User: What is the target, and where does the antibody Fv sit on it?

Target: MSEQIELSGNCMCGAVTVTATASDPVLRACHCEMCRQHNSFAFVNIQTDADSIKISGPVKVFKSSDWAQRAFCETCGSTLWCGMQHDGSRNLAAGLFPDLGGAKMVQEYFSDDCLIGDGFAGDHQKLTRQETFALFAPSEGDNQ

Starting design: VH: QVQLQESGPGLVKPSETLSLTCTVSGFDDPVFNLHWVRQAPGKGLEWLGVIYSDGDTHYNTPFTSRLTISVDTSKNQFSLKLSSVTAADTAVYYCARLLSSYLLHWGQGTLVTVSS VL: EIVLTQSPDFQSVTPKEKVTITCRASQSVGTNLHWYQQKPDQSPKLLIKHASTLMSGIPSRFSGSGSGTDFTLTINSLEAEDAATYYCQQASGYQVTFGQGTKLEIK

Computed backbone of the complex, before any changes:
């Protein structure tokens, strides 16, 4: 039986609320240039059950490439999620939630774009740009 | 609960335009997608196209010259127009919402018959 | 375009027997292959997402497996209510495709 957690969080100003459940709650980080520009350094997200995500409030979305969308609170600018338009994915910003239920980082993407060298501490996978693209070529989603 | 409901005329004459609406309720995320899928009597499922909340659209290749999908985000209403219909366009038409590459929320479907 | 080919097209099945339905993709879809059940006059119902993840409320007699190009839906002990048509589906880029369907009937 997989451990399931319930997540509840909000943006900095409180106008956007986010809830979700996570049957397999893990953390991932992305160091690509656009993720750094949007999030100051890395975009750290928590894996959730896609069909459980509920977001309410003033959400604005920027289509940052032919495929990627980046959402933030229209009022305060807090990052909410990054996802791919075509598959309907929304990778929730981990910082929205005061409690991540012990979720651990399992992967860093675009690690060769990381500005400080080694990224986050730990022995998880750290993928280069090329390795990251190769990982996603046959699949856009996860096994949740 | 997210709910999708198709509506529109059940009978359309050949060469005219088939026009349907899908109304979405129980959903307050301003970013969404809406897919149209049809099924001819006794046949399989056929994907027609998708529209996103920003108006971006993508169509299945055979339909690119005849199909228009549109959205009125103020009403959570989506429209499908298929021009120059023939008997081959007789089908049940579904609207559906995609999450993580799978179609989770489906409307009940509406039968459209193309007949003189 | 990624073509999904199901096998068999039709199967008449005795209750309590094991049923296996296959779906072959013309290109790798990773684990982004999903299974639907459709009963007469009803909308398709998602059974299994991402090749092997059973949806909430779906009986445990249903299971899915596979990755890449070859996928299987299994019903371990068929019940009468499982008589339906089953579809596989994938989405890559903006395009969605379905298998042609597998119709199961009870003997």
């Amino acid at each position: 039986m997989s451990e399931q957690i319930e997540l509840s969080g909000n943006c900095m100003c409180g106008a956007v609320t986010v809830t979700a459940t996570a049957s397999d709650p893990v953390l991932r980080a992305c160091h690509c240039e656009m993720c750094r520009q949007h999030n100051s350094f890395a975009f750290v997200n928590i894996q959730t059950d896609a069909d459980s995500i509920k977001i309410s409030g003033p959400v604005k979305v920027f289509k940052s490439s032919d495929w990627a969308q980046r959402a933030f609170c229209e009022t305060c600018g807090s990052t909410l999620w990054c996802g791919m338009q075509h598959d309907g994915s929304r990778n929730l910003a981990a910082g929205l939630f005061p409690d991540l239920g012990g979720a651990k980082m399992v992967q860093e993407y675009f690690s060769d774009d990381c500005l400080i060298g080694d990224g986050f501490a730990g022995d998880h996978q750290k993928l280069t740009r090329q390795e990251t693209f190769a990982l996603f070529a046959p699949s856009e989603g996860d096994n949740q | 609960q997210v709910q999708l409901q198709e509506s529109g005329p059940g009978l359309v004459k050949p060469s005219e335009t088939l026009s349907l609406t899908c109304t979405v309720s129980g959903f307050d995320d301003p970013v969404f997608n809406l897919h149209w899928v049809r099924q001819a009597p006794g046949k399989g499922l056929e994907w027609l196209g998708v529209i996103y909340s920003d108006g971006d659209t993508h169509y299945n290749t055979p339909f690119t010259s005849r199909l228009t999908i549109s959205v009125d985000t103020s009403k959570n209403q989506f429209s499908l127009k298929l021009s120059s219909v023939t008997a081959a366009d007789t089908a049940v038409y579904y609207c559906a919402r995609l999450l993580s590459s799978y179609l989770l929320h489906w409307g009940q479907g509406t039968l459209v018959t193309v007949s003189s | 375009e990624i073509v999904l080919t199901q096998s068999p097209d039709f199967q008449s099945v005795t209750p309590k027997e094991k049923v296996t339905i296959t779906c072959r993709a013309s290109q790798s879809v990773g684990t982004n292959l999903h299974w639907y059940q459709q009963k007469p006059d009803q909308s398709p119902k998602l059974l299994i997402k991402h090749a092997s993840t059973l949806m909430s409320g779906i009986p445990s007699r249903f299971s899915g497996s596979g990755s890449g190009t070859d996928f299987t839906l299994t019903i371990n002990s068929l019940e009468a209510e499982d008589a339906a048509t089953y579809y596989c589906q994938q989405a890559s880029g903006y395009q969605v495709t379905f298998g042609q369907g597998t119709k199961l009937e009870i003997k």

Model: The target is a CENP-V/GFA domain-containing protein from Sulfitobacter. Its site combines hydrophobic V59, V61, W67 and W81 with polar Q85 and H86 and charged D51, K63, D87 and R90. Numbering is sequential along each chain. All structures and binding effects here are computed estimates that experiments would have to confirm.

User: VH S101 makes a backbone-to-backbone hydrogen bond with target D87. Is S101V an upgrade or a downgrade?

Model: A large predicted downgrade, so the starting design stays. No reliable binding pose emerges, but valine's branched side chain may distort the loop that meets D87.

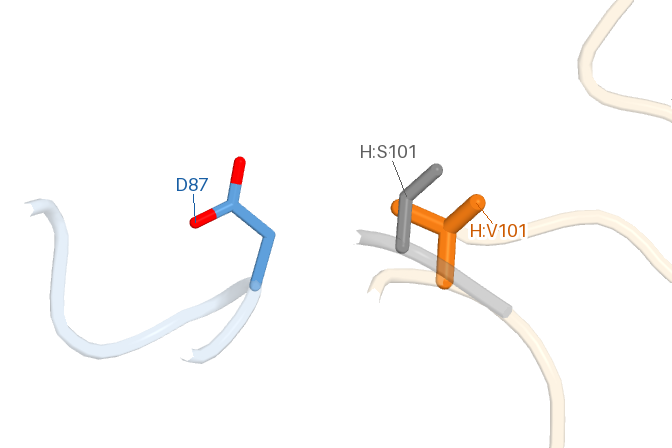
VH S101V beside target D87, with the old side chain gray, the new one orange and target residues blue. The close-ups each come from a single predicted structure, whose polar contacts are dashed; the text follows the consensus of the predictions, so the two can differ.

User: VL G93 grazes target W67 and H86. Will the target be bound less tightly after G93W?

Model: No, about equally tightly by prediction, so glycine stays. Tryptophan lies against target W67, H86, A137 and P138 and makes a backbone hydrogen bond with H86. However, VL Y94 loses its W67 contact, perhaps cancelling the gain.

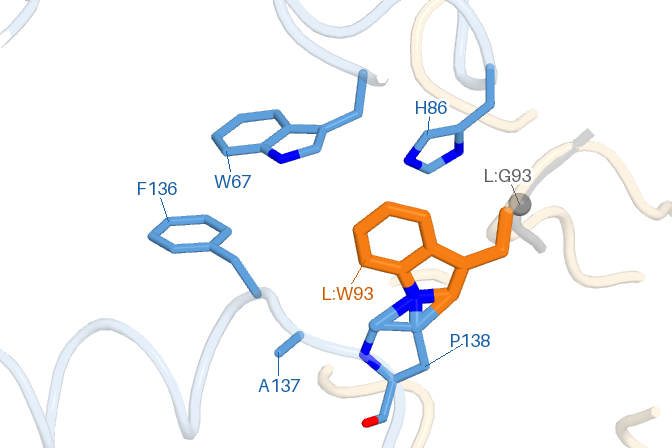
VL G93W with target W67, H86, A137 and P138.

User: VH V31 rests against target V61 and W81. Would a candidate pairing V31A with VL G93N lose grip?

Model: No, its predicted grip tightens, making it the best design so far. Alanine keeps both contacts, asparagine brushes target H86 and E140, and VL K49 gains a salt bridge to target D51. The Fv may settle more comfortably, though neither mutation can be credited alone.

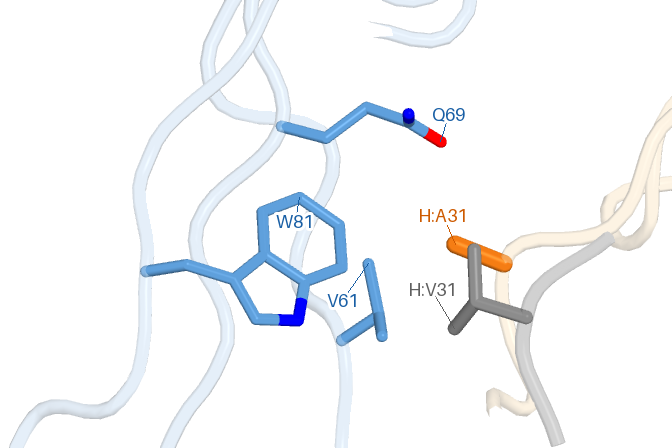
VH V31A with target V61, Q69 and W81.

User: Back at VH S101, bonded to target D87's backbone, is S101R an upgrade or a downgrade?

Model: A predicted downgrade, so serine stays. Arginine keeps the backbone bond and adds packing and a salt bridge with D87, so the contacts don't explain the loss. Together with valine, it suggests this position prefers a small residue.

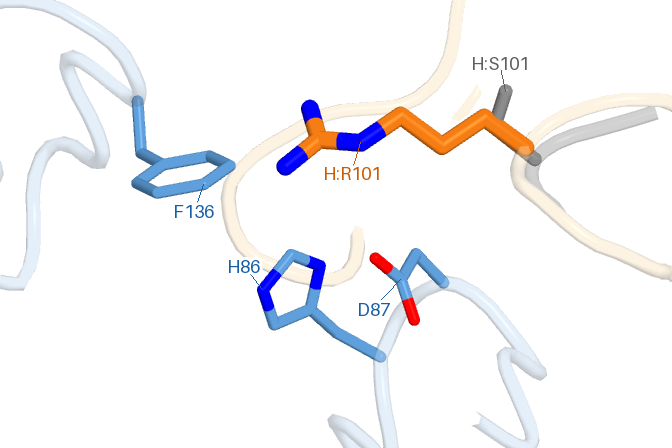
VH S101R with target H86, D87 and F136.

User: VH P30, L98 and L99 touch target V59, D87 and D51, respectively. Will binding be less tight after P30V, L98Y and L99N?

Model: Yes, it is predicted to be far weaker, and the candidate is dropped. It cannot be placed reliably on the target. Losing proline's rigidity, adding tyrosine's bulk or removing leucine's packing could each contribute.

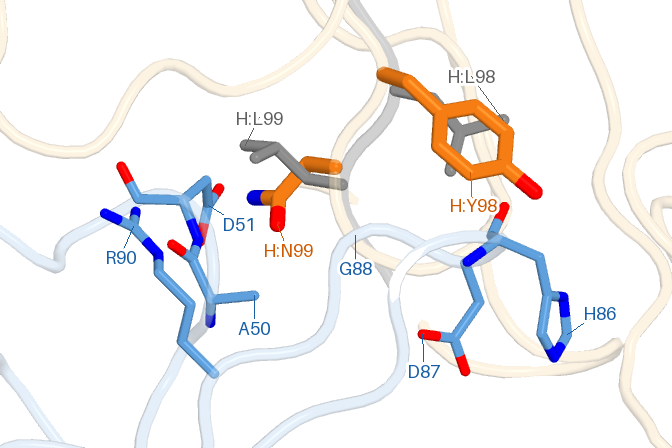
VH L98Y and L99N overlaid on the earlier design's pose, with target A50, D51, D87 and R90.

User: VL Y94 hydrogen-bonds to target Q85 and the D66 backbone, and leans on Q85 and H86. Would Y94L loosen the grip?

Model: Yes, the modelled grip loosens, so tyrosine stays. Leucine keeps only the H86 contact, and VH D54 also loses its hydrogen bond to Q85. Tyrosine's reach and hydroxyl probably suit this polar patch.

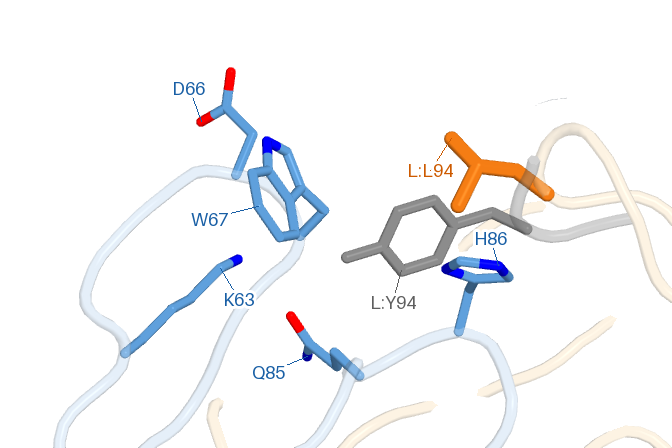
VL Y94L with target D66, W67, Q85 and H86.

User: VH L98 sits against target D87. Is L98M an upgrade or a downgrade?

Model: A predicted upgrade, and now the best design so far. Methionine still contacts D87, while VH Y52 gains packing against target H86 and a hydrogen bond to its backbone. The flexible, unbranched side chain may let neighboring loops fit more closely.

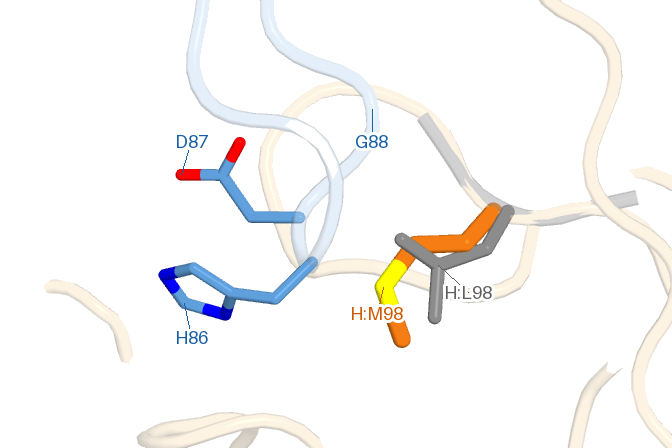
VH L98M with target H86, D87 and G88.

User: VH S101 bonds to target D87, VH L104 contacts target D51, and VL A91 skims target H86. Will the target be held less tightly after VH S101G, VH L104Y and VL A91I?

Model: No, more tightly by prediction, so all three join the best design so far. Glycine keeps the backbone bond, tyrosine keeps the D51 contact, and isoleucine grazes H86 and D87. VH Y102 gains a hydrogen bond to D51. Glycine may ease the loop's turn, but the mutations' effects cannot be separated.

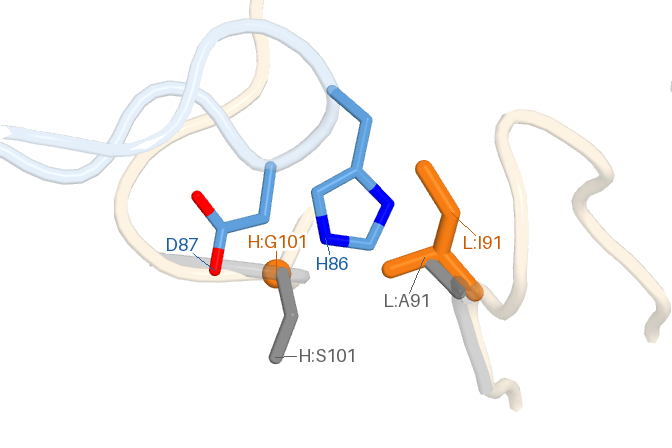
VH S101G and VL A91I with target H86 and D87.

User: Given VH Y102's hydrogen bond to target D51, would a Y102F candidate lose grip?

Model: No, its computed grip is about the same, and tyrosine stays. Phenylalanine loses the bond and only brushes target A50. That bond seems to add little, perhaps because water can satisfy D51 instead.

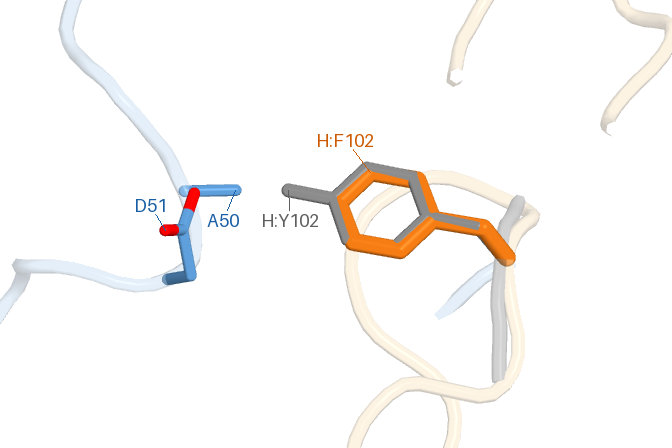
VH Y102F with target A50 and D51.

User: VH L99 contacts target A50 and D51, VH Y102 bonds to D51, and VL Y94 engages target D66, W67, Q85 and H86. Is combining L99H, Y102F and Y94H an upgrade or a downgrade?

Model: A predicted downgrade, so none is kept. VH H99 touches only A50, VH F102 rests against D51, and VL H94 retains only H86. VH Y52 also loses its bond to H86's backbone. Replacing VL Y94 is a plausible cause, given Y94L, though VH L99H may contribute.

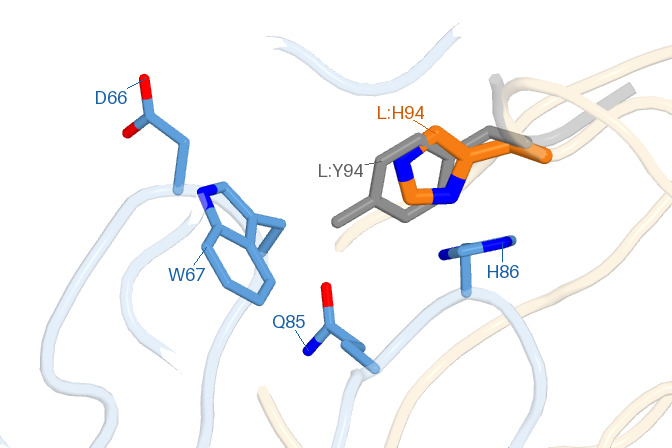
VL Y94H with target D66, W67, Q85 and H86.

User: VH Y52 lies against target Q85 and H86 and bonds to the latter's backbone. Will binding be less tight after Y52D?

Model: Yes, it is expected to weaken, so tyrosine stays. Aspartate forms a salt bridge with target K63, and VH N33 gains bonds to the Q85 and H86 backbones. These apparently cannot repay the missing ring and lost contacts with target V61, W67 and W81.

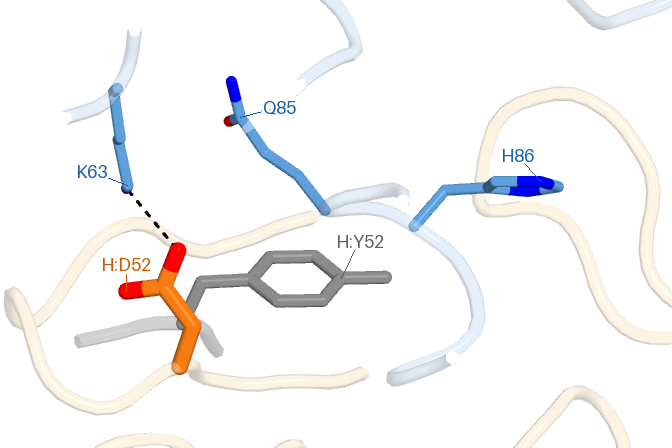
VH Y52D with target K63, Q85 and H86.

User: VH M98 touches target D87, VH Y102 bonds to target D51, and VL Y94 bonds to target D66 and Q85. Would M98R, Y102K and Y94R together cost grip?

Model: Yes, the predicted grip loosens greatly, and the candidate is dropped. There is no dependable pose to interpret. Although each new positive charge could meet an aspartate, shedding water from charged groups is costly, and packing may suffer too.

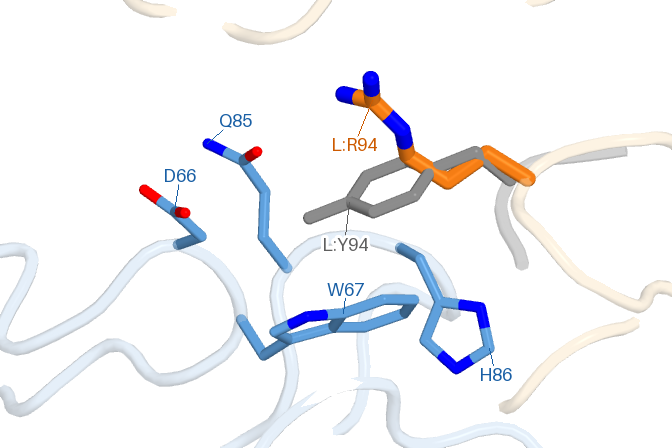
VL Y94R overlaid on the earlier design's pose, with target D66, W67, Q85 and H86.

User: VH D28 forms a salt bridge with target R90, VH D54 pairs with target K63 and bonds to Q85, and VH Y102 bonds to target D51. Are D28Y, D54K and Y102F together an upgrade or a downgrade?

Model: A computed downgrade, so none is kept. Tyrosine finds no stable contact, lysine bonds to target V61's backbone, and phenylalanine rests on target A50. Other contacts shift, with VH D29 losing its bond to target W81. Since Y102F alone changes little, the lost salt bridges are the likelier cause.

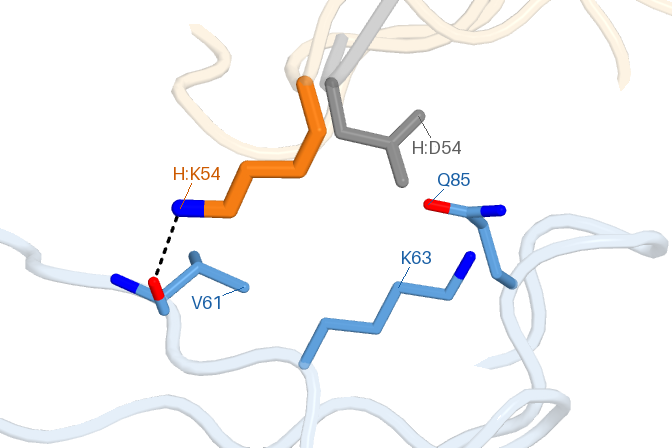
VH D54K with target V61, K63 and Q85.

User: VH D56 only skims target K63 and Q85. Will the target be bound less tightly after D56Q?

Model: No, about equally tightly by prediction, so aspartate stays. Glutamine adds a hydrogen bond to Q85, possibly offset by losing attraction to K63.

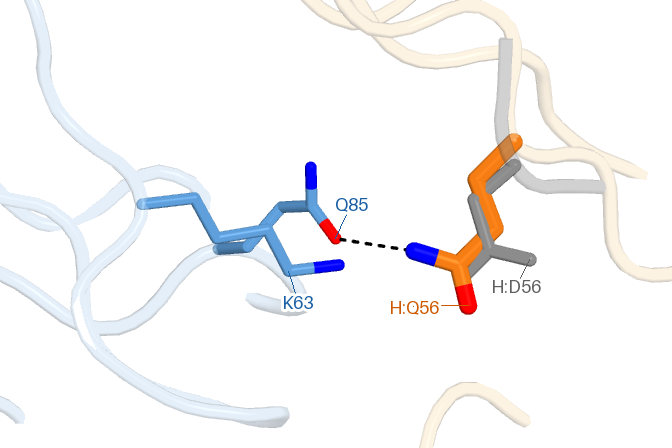
VH D56Q with target K63 and Q85.

User: Which candidate ranks best overall?

Model: The one carrying VH V31A, L98M, S101G and L104Y with VL A91I and G93N. Its predicted binding is far better than the starting design's.

Its sequence: VH: QVQLQESGPGLVKPSETLSLTCTVSGFDDPAFNLHWVRQAPGKGLEWLGVIYSDGDTHYNTPFTSRLTISVDTSKNQFSLKLSSVTAADTAVYYCARMLSGYLYHWGQGTLVTVSS VL: EIVLTQSPDFQSVTPKEKVTITCRASQSVGTNLHWYQQKPDQSPKLLIKHASTLMSGIPSRFSGSGSGTDFTLTINSLEAEDAATYYCQQISNYQVTFGQGTKLEIK

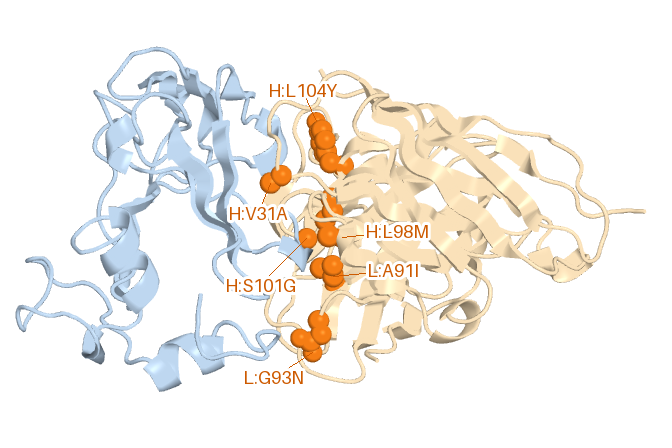
The whole final complex, with the target pale blue, the binder pale orange and side chains that differ from the start as orange spheres.

User: What does this target want from a binder?

Model: The predictions favor tyrosines at VH 52 and VL 94, packing and hydrogen-bonding around target Q85 and H86. They favor acidic residues at VH 28 and 29 facing target R90, and at VH 54 facing target K63, though none is tested alone. Beside target D87, they prefer flexible methionine at VH 98 and a small residue at VH 101 that bonds through its backbone.

In the best model, VH P30 and A31 cover target V59, V61 and W81, while VH L99, VH Y104 and VL K49 surround target D51. VH 56 and 102 tolerate modest changes. The predictions argue against bulk at VH 101, replacing either central tyrosine, or adding several positive charges at once; a new salt bridge need not mean a better design.